Client: The target is a cyclophilin-like domain-containing protein from Barnesiella viscericola. Its site mixes tyrosine rings and aliphatic side chains with polar and charged groups. How does a 77-residue minibinder cover the greasy parts while satisfying groups that would otherwise bond to water?

The target: MMKPLIATALAILFAMSSGWAFTACDRNDEPTSVSSNSGNTPDDNDNDNDNPKTPDAMTLNMTIGNSTFTITLADNTTAQAFADLLPLRLNMSELNGNEKYIYLAQSLPSQPTSPGTIQTGDLMLYGSTCIVLFYESFSTSYRYTRIGRVDNPAGLAAAVGSGSVTVSFER

The starting binder: MEYEFLVILEDGTKADLTIYREEDEDGLPIYRVEIEVNGKDYPYLAKPKNQDASEEEIVEEIFKQFVKVIEQIVELQ

Predicted complex (target, then binder):
């Protein structure tokens, strides 16, 4: 099928210009995307039981600057796959004044549904690679797969701020 | 509608980045992204804006984000 070449020609010239809307490698941001190595797996040998210190399998810790939040995971394969990638340290971008997002290089399982209304603290997957942390409530017609929800989102909007923000997730 | 970009990383690696503006069955705009690098294809669905942004603004933001994804793909190889 023939494709509109006018937009393609302009975009090709844009993409070849290193001093323009993109730097060729975008090195000005620290892309702390997905250092997803399991090197620091909590050693789940379960040999020391003086107190229940085993993390709740359905709960994650999310740290933003000096603020720590807990997230309850959804009971689905997407949430489990996300949890299996932890720890993650993500430099998330701002979108729409109500959400932070980042694309992973790898896909997670997805079963998109329409939430109708986003709630502050929702952690969602858009498509199969886009992690979205919502810090405002609003109505949407778009579909997401639920990963989890911040248990107490008070202070979340202040913690994430208005621009890009580094968000750490750990079990 | 589609937008094609050639992305050249600092190490000289070349990637094709194509952004397709499509609509779902409900008529909502969606953006499909295809990356080809090192002979492999990587399909994505880009997060759409919730506000009335021009298509040019949306495509520019998708482009910026997916340059970062290309860097991740190459770093993992």
């Amino acid at each position: 099928m023939m494709k509109p070449l006018i937009a393609t020609a302009l975009a090709i010239l844009f993409a070849m210009s290193s001093g323009w809307a993109f730097t060729a490698c975008d090195r000005n941001d620290e892309p702390t995307s997905v250092s997803s190595n399991s090197g620091n797996t909590p050693d789940d040998n379960d040999n020391d039981n003086d107190n229940p210190k085993t993390p709740d399998a359905m709960t994650l810790n999310m740290t933003i600057g000096n603020s720590t939040f807990t997230i309850t995971l959804a009971d689905n394969t997407t949430a489990q796959a996300f949890a299996d990638l932890l720890p993650l340290r993500l430099n998330m971008s701002e979108l729409n004044g109500n959400e932070k997002y980042i694309y992973l290089a790898q896909s997670l399982p997805s079963q998109p549904t329409s939430p109708g209304t986003i709630q502050t603290g929702d952690l969602m997957l858009y498509g199969s690679t886009c992690i979205v942390l919502f810090y405002e409530s609003f109505s949407t017609s778009y579909r997401y797969t639920r990963i989890g929800r911040v248990d107490n989102p008070a202070g979340l909007a202040a913690a994430v701020g208005s621009g890009s923000v580094t968000v750490s997730f750990e079990r | 509608m589609e937008y094609e970009f050639l992305v050249i990383l600092e190490d000289g690696t070349k990637a094709d980045l194509t952004i397709y503006r499509e609509e779902d069955e409900d008529g909502l705009p969606i953006y499909r992204v295809e990356i080809e690098v090192n002979g492999k294809d990587y399909p994505y669905l880009a997060k759409p804006k919730n506000q009335d942004a021009s298509e040019e603004e949306i495509v520019e933001e998708i482009f910026k984000q997916f340059v970062k994804v290309i860097e991740q793909i190459v770093e993992l190889q």

Consultant: Everything I say about structures and binding comes from computational prediction rather than measurement. Each binder mutant is compared with the current lead, initially the starting design.

Client: Leu28, in binder strand 3, rests against target Ser141 and Tyr142, and the binder's loop residue Pro48 against target Tyr126 and Tyr142. What about Leu28Arg with Pro48Leu?

Consultant: This mutant ranks far lower, with no reliable binding arrangement. Adding charge at a packing site or loosening the loop could be responsible, but the two are not separated.

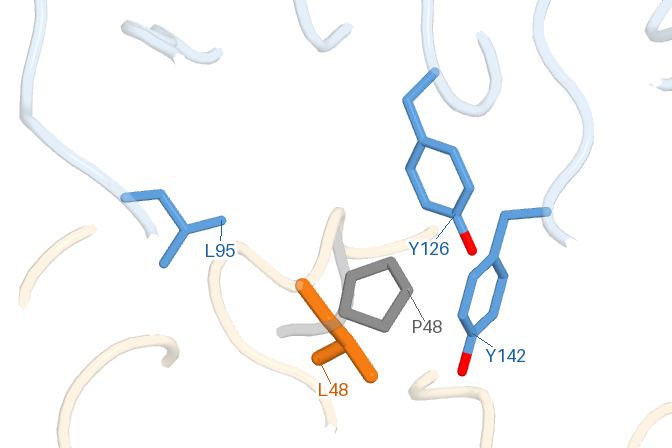
Pro48Leu overlaid on the lead's pose near target Leu95, Tyr126 and Tyr142, with the old side chain gray, the new orange and target residues blue. Each close-up shows one of several predicted models, with close polar atoms joined by dashes; some don't hold up in repeat predictions, and the text doesn't count them.

Client: And Leu6Glu with Gln65His? Binder Leu6, in strand 1, has no steady contact, while helical Gln65 hydrogen-bonds to target Ser93 and Tyr101 and lies against Tyr101 and Tyr103.

Consultant: The pair is predicted to destabilize the complex. Histidine keeps the tyrosine contacts but loses the Ser93 bond. Binder Glu61 also loses target Tyr101, and binder Lys49 loses target Leu95, so a thinner contact network may be the cost.

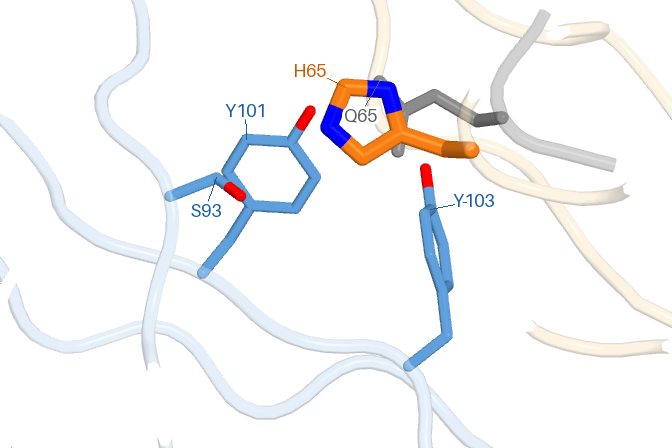
Gln65His beside target Ser93, Tyr101 and Tyr103.

Client: The binder's loop residue Lys47 forms a salt bridge with target Glu99 and contacts Tyr103, Tyr126 and Tyr144. Its helical Phe63 touches target Phe22. How do Lys47Arg and Phe63Ala fare?

Consultant: They rank lower. Arginine keeps the salt bridge, but the binder shifts and its backbone bond to target Tyr103 disappears, while alanine has no steady partner. Arginine's bulkier tip or the missing ring could explain it.

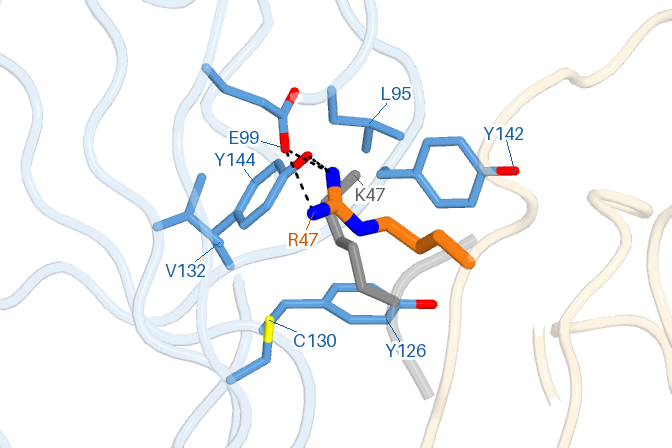
Lys47Arg among target Glu99, Tyr126, Tyr142 and Tyr144.

Client: What of Pro29Tyr with Ala46Asp? Binder Pro29, in strand 3, hydrogen-bonds through its backbone to target Tyr142, and the loop's Ala46 grazes target Tyr103 and Tyr126.

Consultant: A large destabilization is predicted, and the binder cannot be placed with confidence. Proline may shape the strand for that bond, or aspartate may be poorly hydrated beside the rings.

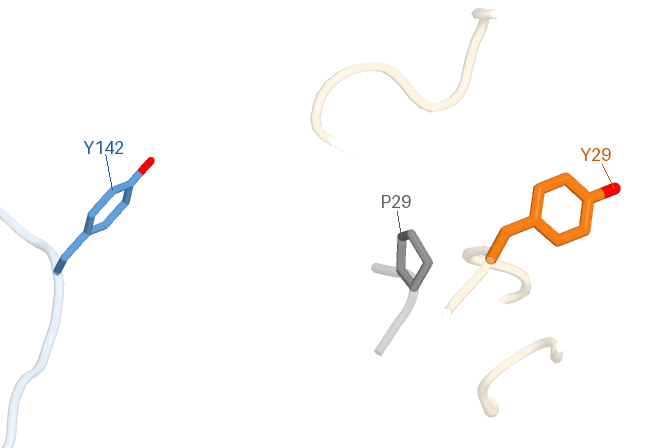
Pro29Tyr beside target Tyr142.

Client: Tyr44, in binder strand 4, hydrogen-bonds to the backbone of target Ala105 and leans on Thr129. The binder's helical Lys68 brushes target Asp26 and Ser93. What happens with Tyr44Ile and Lys68Gln?

Consultant: The mutant ranks much lower and has no dependable docking. Isoleucine lacks tyrosine's ring and hydroxyl, a plausible cause, though Lys68Gln may contribute.

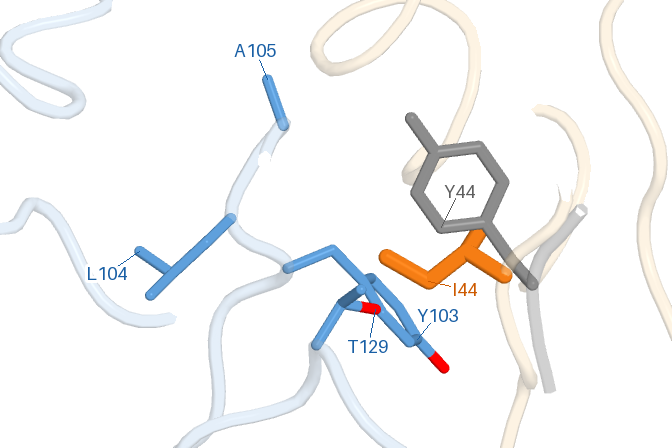
Tyr44Ile overlaid on the lead's pose near target Tyr103, Leu104, Ala105 and Thr129.

Client: And Tyr44Lys alone, at that same contact with target Ala105 and Thr129?

Consultant: It is predicted to destabilize the complex greatly, again leaving the placement uncertain. This isolates position 44 and suggests that a flexible, charged chain cannot replace the flat ring, even though it can donate hydrogen bonds.

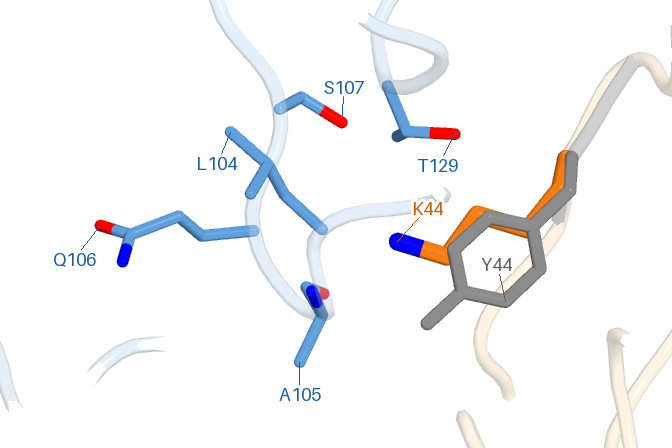
Tyr44Lys overlaid on the lead's pose near target Ala105, Gln106 and Thr129.

Client: In the binder's helix, Glu61 hydrogen-bonds to target Tyr101, and Ile73 just reaches target Ala105. What do Glu61Met and Ile73Leu do?

Consultant: Together they rank higher and become the current lead. Methionine meets target Leu95 and leucine settles against Ala105. The binder shifts, and its positions 61 and 65 both lose hydrogen bonds to target Tyr101. Better nonpolar packing may outweigh those losses, but neither substitution can be credited alone.

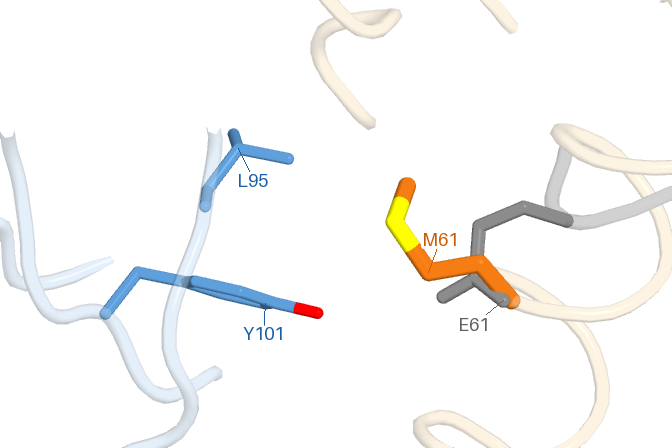
Glu61Met beside target Leu95 and Tyr101.

Client: How about Leu9Val with Phe63Met? Binder Leu9, in strand 1, touches target Leu5, while binder Phe63 has no steady contact in this lead.

Consultant: That mutant ranks far lower, without a trustworthy bound structure. Valine may be too short for the contact, or phenylalanine may support the binder's own fold.

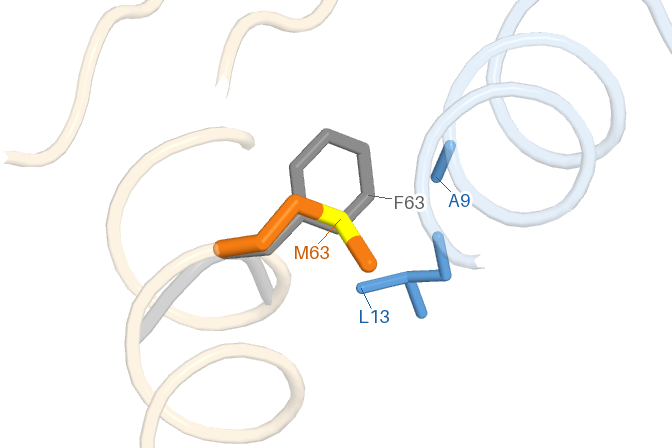
Phe63Met overlaid on the lead's pose near target Ala9 and Leu13.

Client: Lys49, in the binder's loop, lies against target Leu95. What does Lys49Tyr do?

Consultant: It is predicted to stabilize the complex and is carried forward. Tyrosine keeps that contact, and the binder shifts so that its Lys47 also reaches target Leu95 and Val132. Some contacts go, including binder Tyr44's hydrogen bond and binder Met61's packing. A ring probably suits the greasy leucine better than a charged chain does.

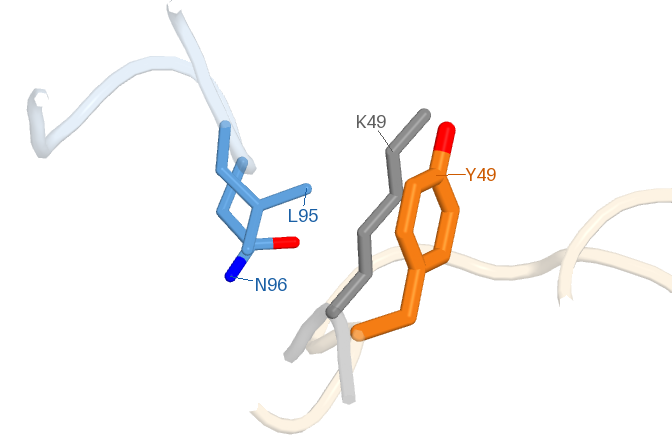
Lys49Tyr beside target Leu95 and Asn96.

Client: Binder Pro48 now bonds through its backbone to target Asn96, besides touching Tyr126 and Tyr142. The binder's helical Leu76 skims target Ala105. What about Pro48Leu with Leu76Asn?

Consultant: The pair ranks much lower. In a shifted complex, Leu48 trades proline's partners for target Leu95 and Tyr101, and Asn76 holds no contact. Both mutants containing Pro48Leu fare badly, which suggests that the loop needs proline's rigidity, although neither isolates it.

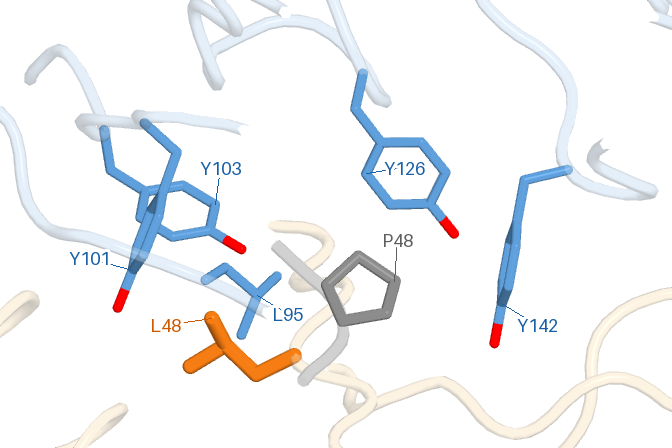
Pro48Leu among target Leu95, Tyr101, Tyr126 and Tyr142.

Client: And Lys47Glu with Glu56Thr? Binder Lys47 pairs with target Glu99 amid Leu95, Tyr126, Cys130, Val132 and Tyr144. The binder's helical Glu56 touches target Trp20.

Consultant: The predicted destabilization is large. The binder moves, Glu47 retains only the backbone bond to target Tyr103, and Thr56 has no steady partner. Charge reversal near target Glu99 is the likeliest cause, since it replaces attraction with repulsion.

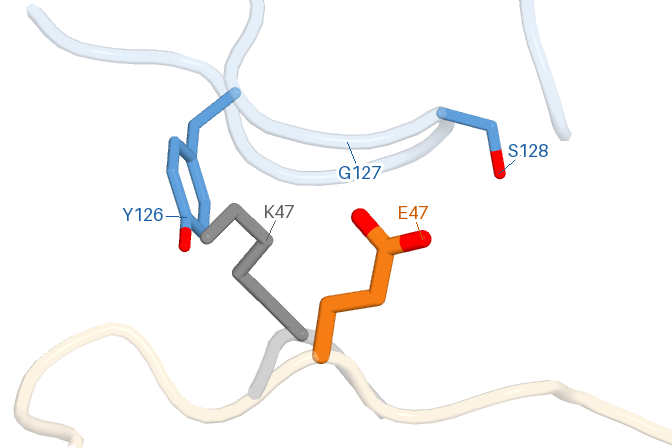
Lys47Glu near target Tyr126, Gly127 and Ser128, with the old binder overlaid on the new pose.

Client: What about Leu76Pro, where the binder's leucine only grazes target Ala105?

Consultant: It ranks lower. Proline makes no steady contact, but so little is lost that contacts hardly explain the result. Lacking a backbone amide hydrogen, proline may fray the end of the helix.

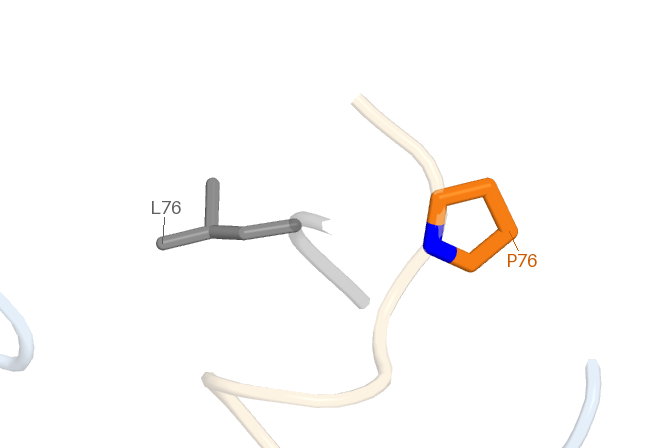
Leu76Pro, with the old binder overlaid on the new pose and no target residue close enough to draw.

Client: Leu45, in binder strand 4, covers target Tyr126 and Gly127, while binder Met61 now has no steady partner. How do Leu45Val and Met61Glu fare?

Consultant: This mutant ranks higher and becomes the current lead. Valine keeps the Tyr126 contact, and the restored glutamate hydrogen-bonds to target Tyr101. Binder Tyr44 regains its bond to target Ala105, though binder Val69 slips from target Tyr103. Recovered hydrogen bonds may explain the gain, but valine's share is unknown.

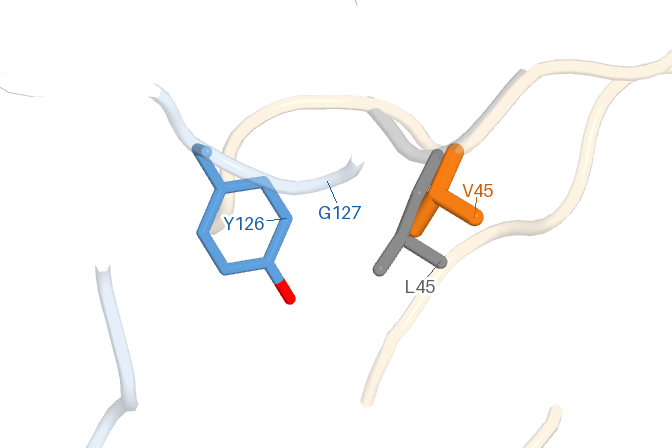
Leu45Val beside target Tyr126 and Gly127.

Client: The binder's loop residues Glu10 and Asp11 touch target Ile6 and Leu5, respectively. What follows from Glu10Lys with Asp11Gln?

Consultant: They are predicted to destabilize the complex severely, and no convincing placement emerges. Those nonpolar partners do not explain a preference for acids, so the loop's shape or overall charge may matter.

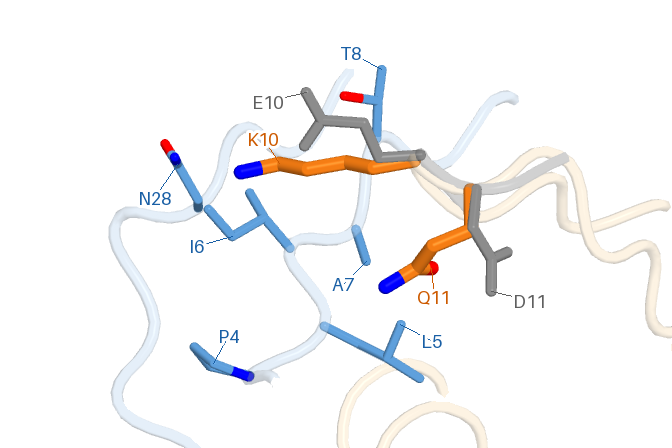
Glu10Lys and Asp11Gln overlaid on the lead's pose near target Pro4, Leu5, Ile6 and Ala7.

Client: What about Lys47Arg with Tyr49Glu? Binder Lys47 still pairs with target Glu99 and bonds to Tyr103, while binder Tyr49 covers target Leu95.

Consultant: The mutant ranks far lower. Arginine keeps the salt bridge, and Glu49 touches target Leu95 and bonds to Tyr101, but the loop loses its backbone bonds to target Asn96 and Tyr103. Both arginine mutants shift, suggesting that positive charge alone is insufficient, though each carries a second substitution.

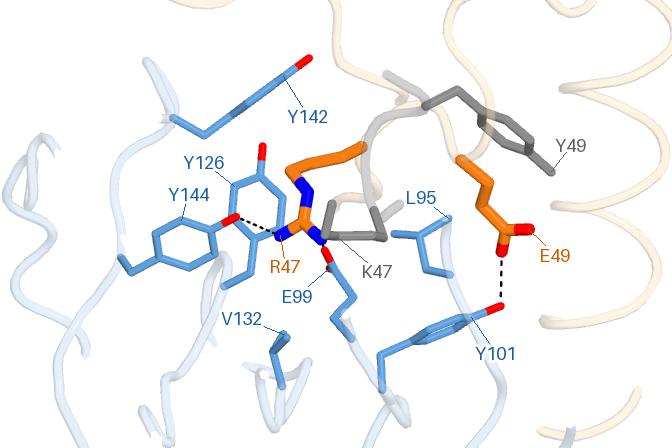
Lys47Arg and Tyr49Glu near target Leu95, Glu99, Tyr101 and Tyr144, with the old binder overlaid on the new pose.

Client: In the binder's helix, Phe63 now sits against target Ala11, Phe22 and Ala24, and Val69 lightly touches target Tyr103 and Ala105. What of Phe63Tyr with Val69Glu?

Consultant: Strong destabilization is predicted, with no reliable bound arrangement. Each puts a polar group in largely nonpolar surroundings, where shedding water may go uncompensated.

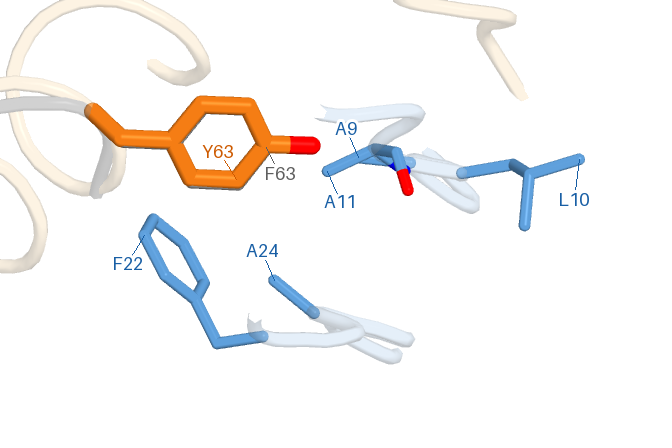
Phe63Tyr overlaid on the lead's pose near target Ala11, Phe22 and Ala24.

Client: Which design comes out best overall?

Consultant: The one carrying Leu45Val, Lys49Tyr and Ile73Leu, with position 61 back to glutamate. It ranks far higher than the start, and its interface is predicted with confidence.

Its sequence: MEYEFLVILEDGTKADLTIYREEDEDGLPIYRVEIEVNGKDYPYVAKPYNQDASEEEIVEEIFKQFVKVIEQLVELQ

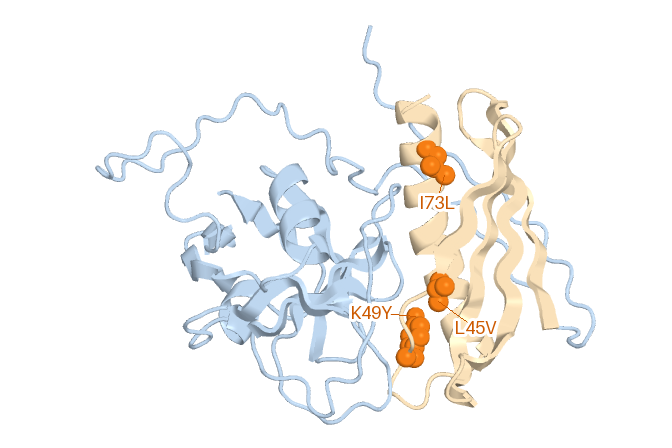
The whole final complex, with the target pale blue, the binder pale orange and side chains that differ from the start as orange spheres.

Client: So what does this target want from a binder?

Consultant: The predictions favor lysine at binder position 47, its slender chain lying among target tyrosines and its charge meeting target Glu99. Around it they favor proline at 48, tyrosine at 49 against target Leu95, and loop backbone bonds to target Asn96. Tyrosine at 44 supplies a ring and hydroxyl near target Thr129 and Ala105. Single substitutions support the tyrosines at 44 and 49, while the other choices rest on pairs and contacts.

With that caution, they also favor valine at 45, phenylalanine at 63 and leucine at 73 for packing, and glutamate at 61 and glutamine at 65 for hydrogen bonds to target Tyr101 and Ser93. They disfavor reversing the charge or enlarging the side chain at 47, adding charge at nonpolar positions such as 28 and 69, replacing the acidic pair at 10 and 11, and putting proline at the end of the helix.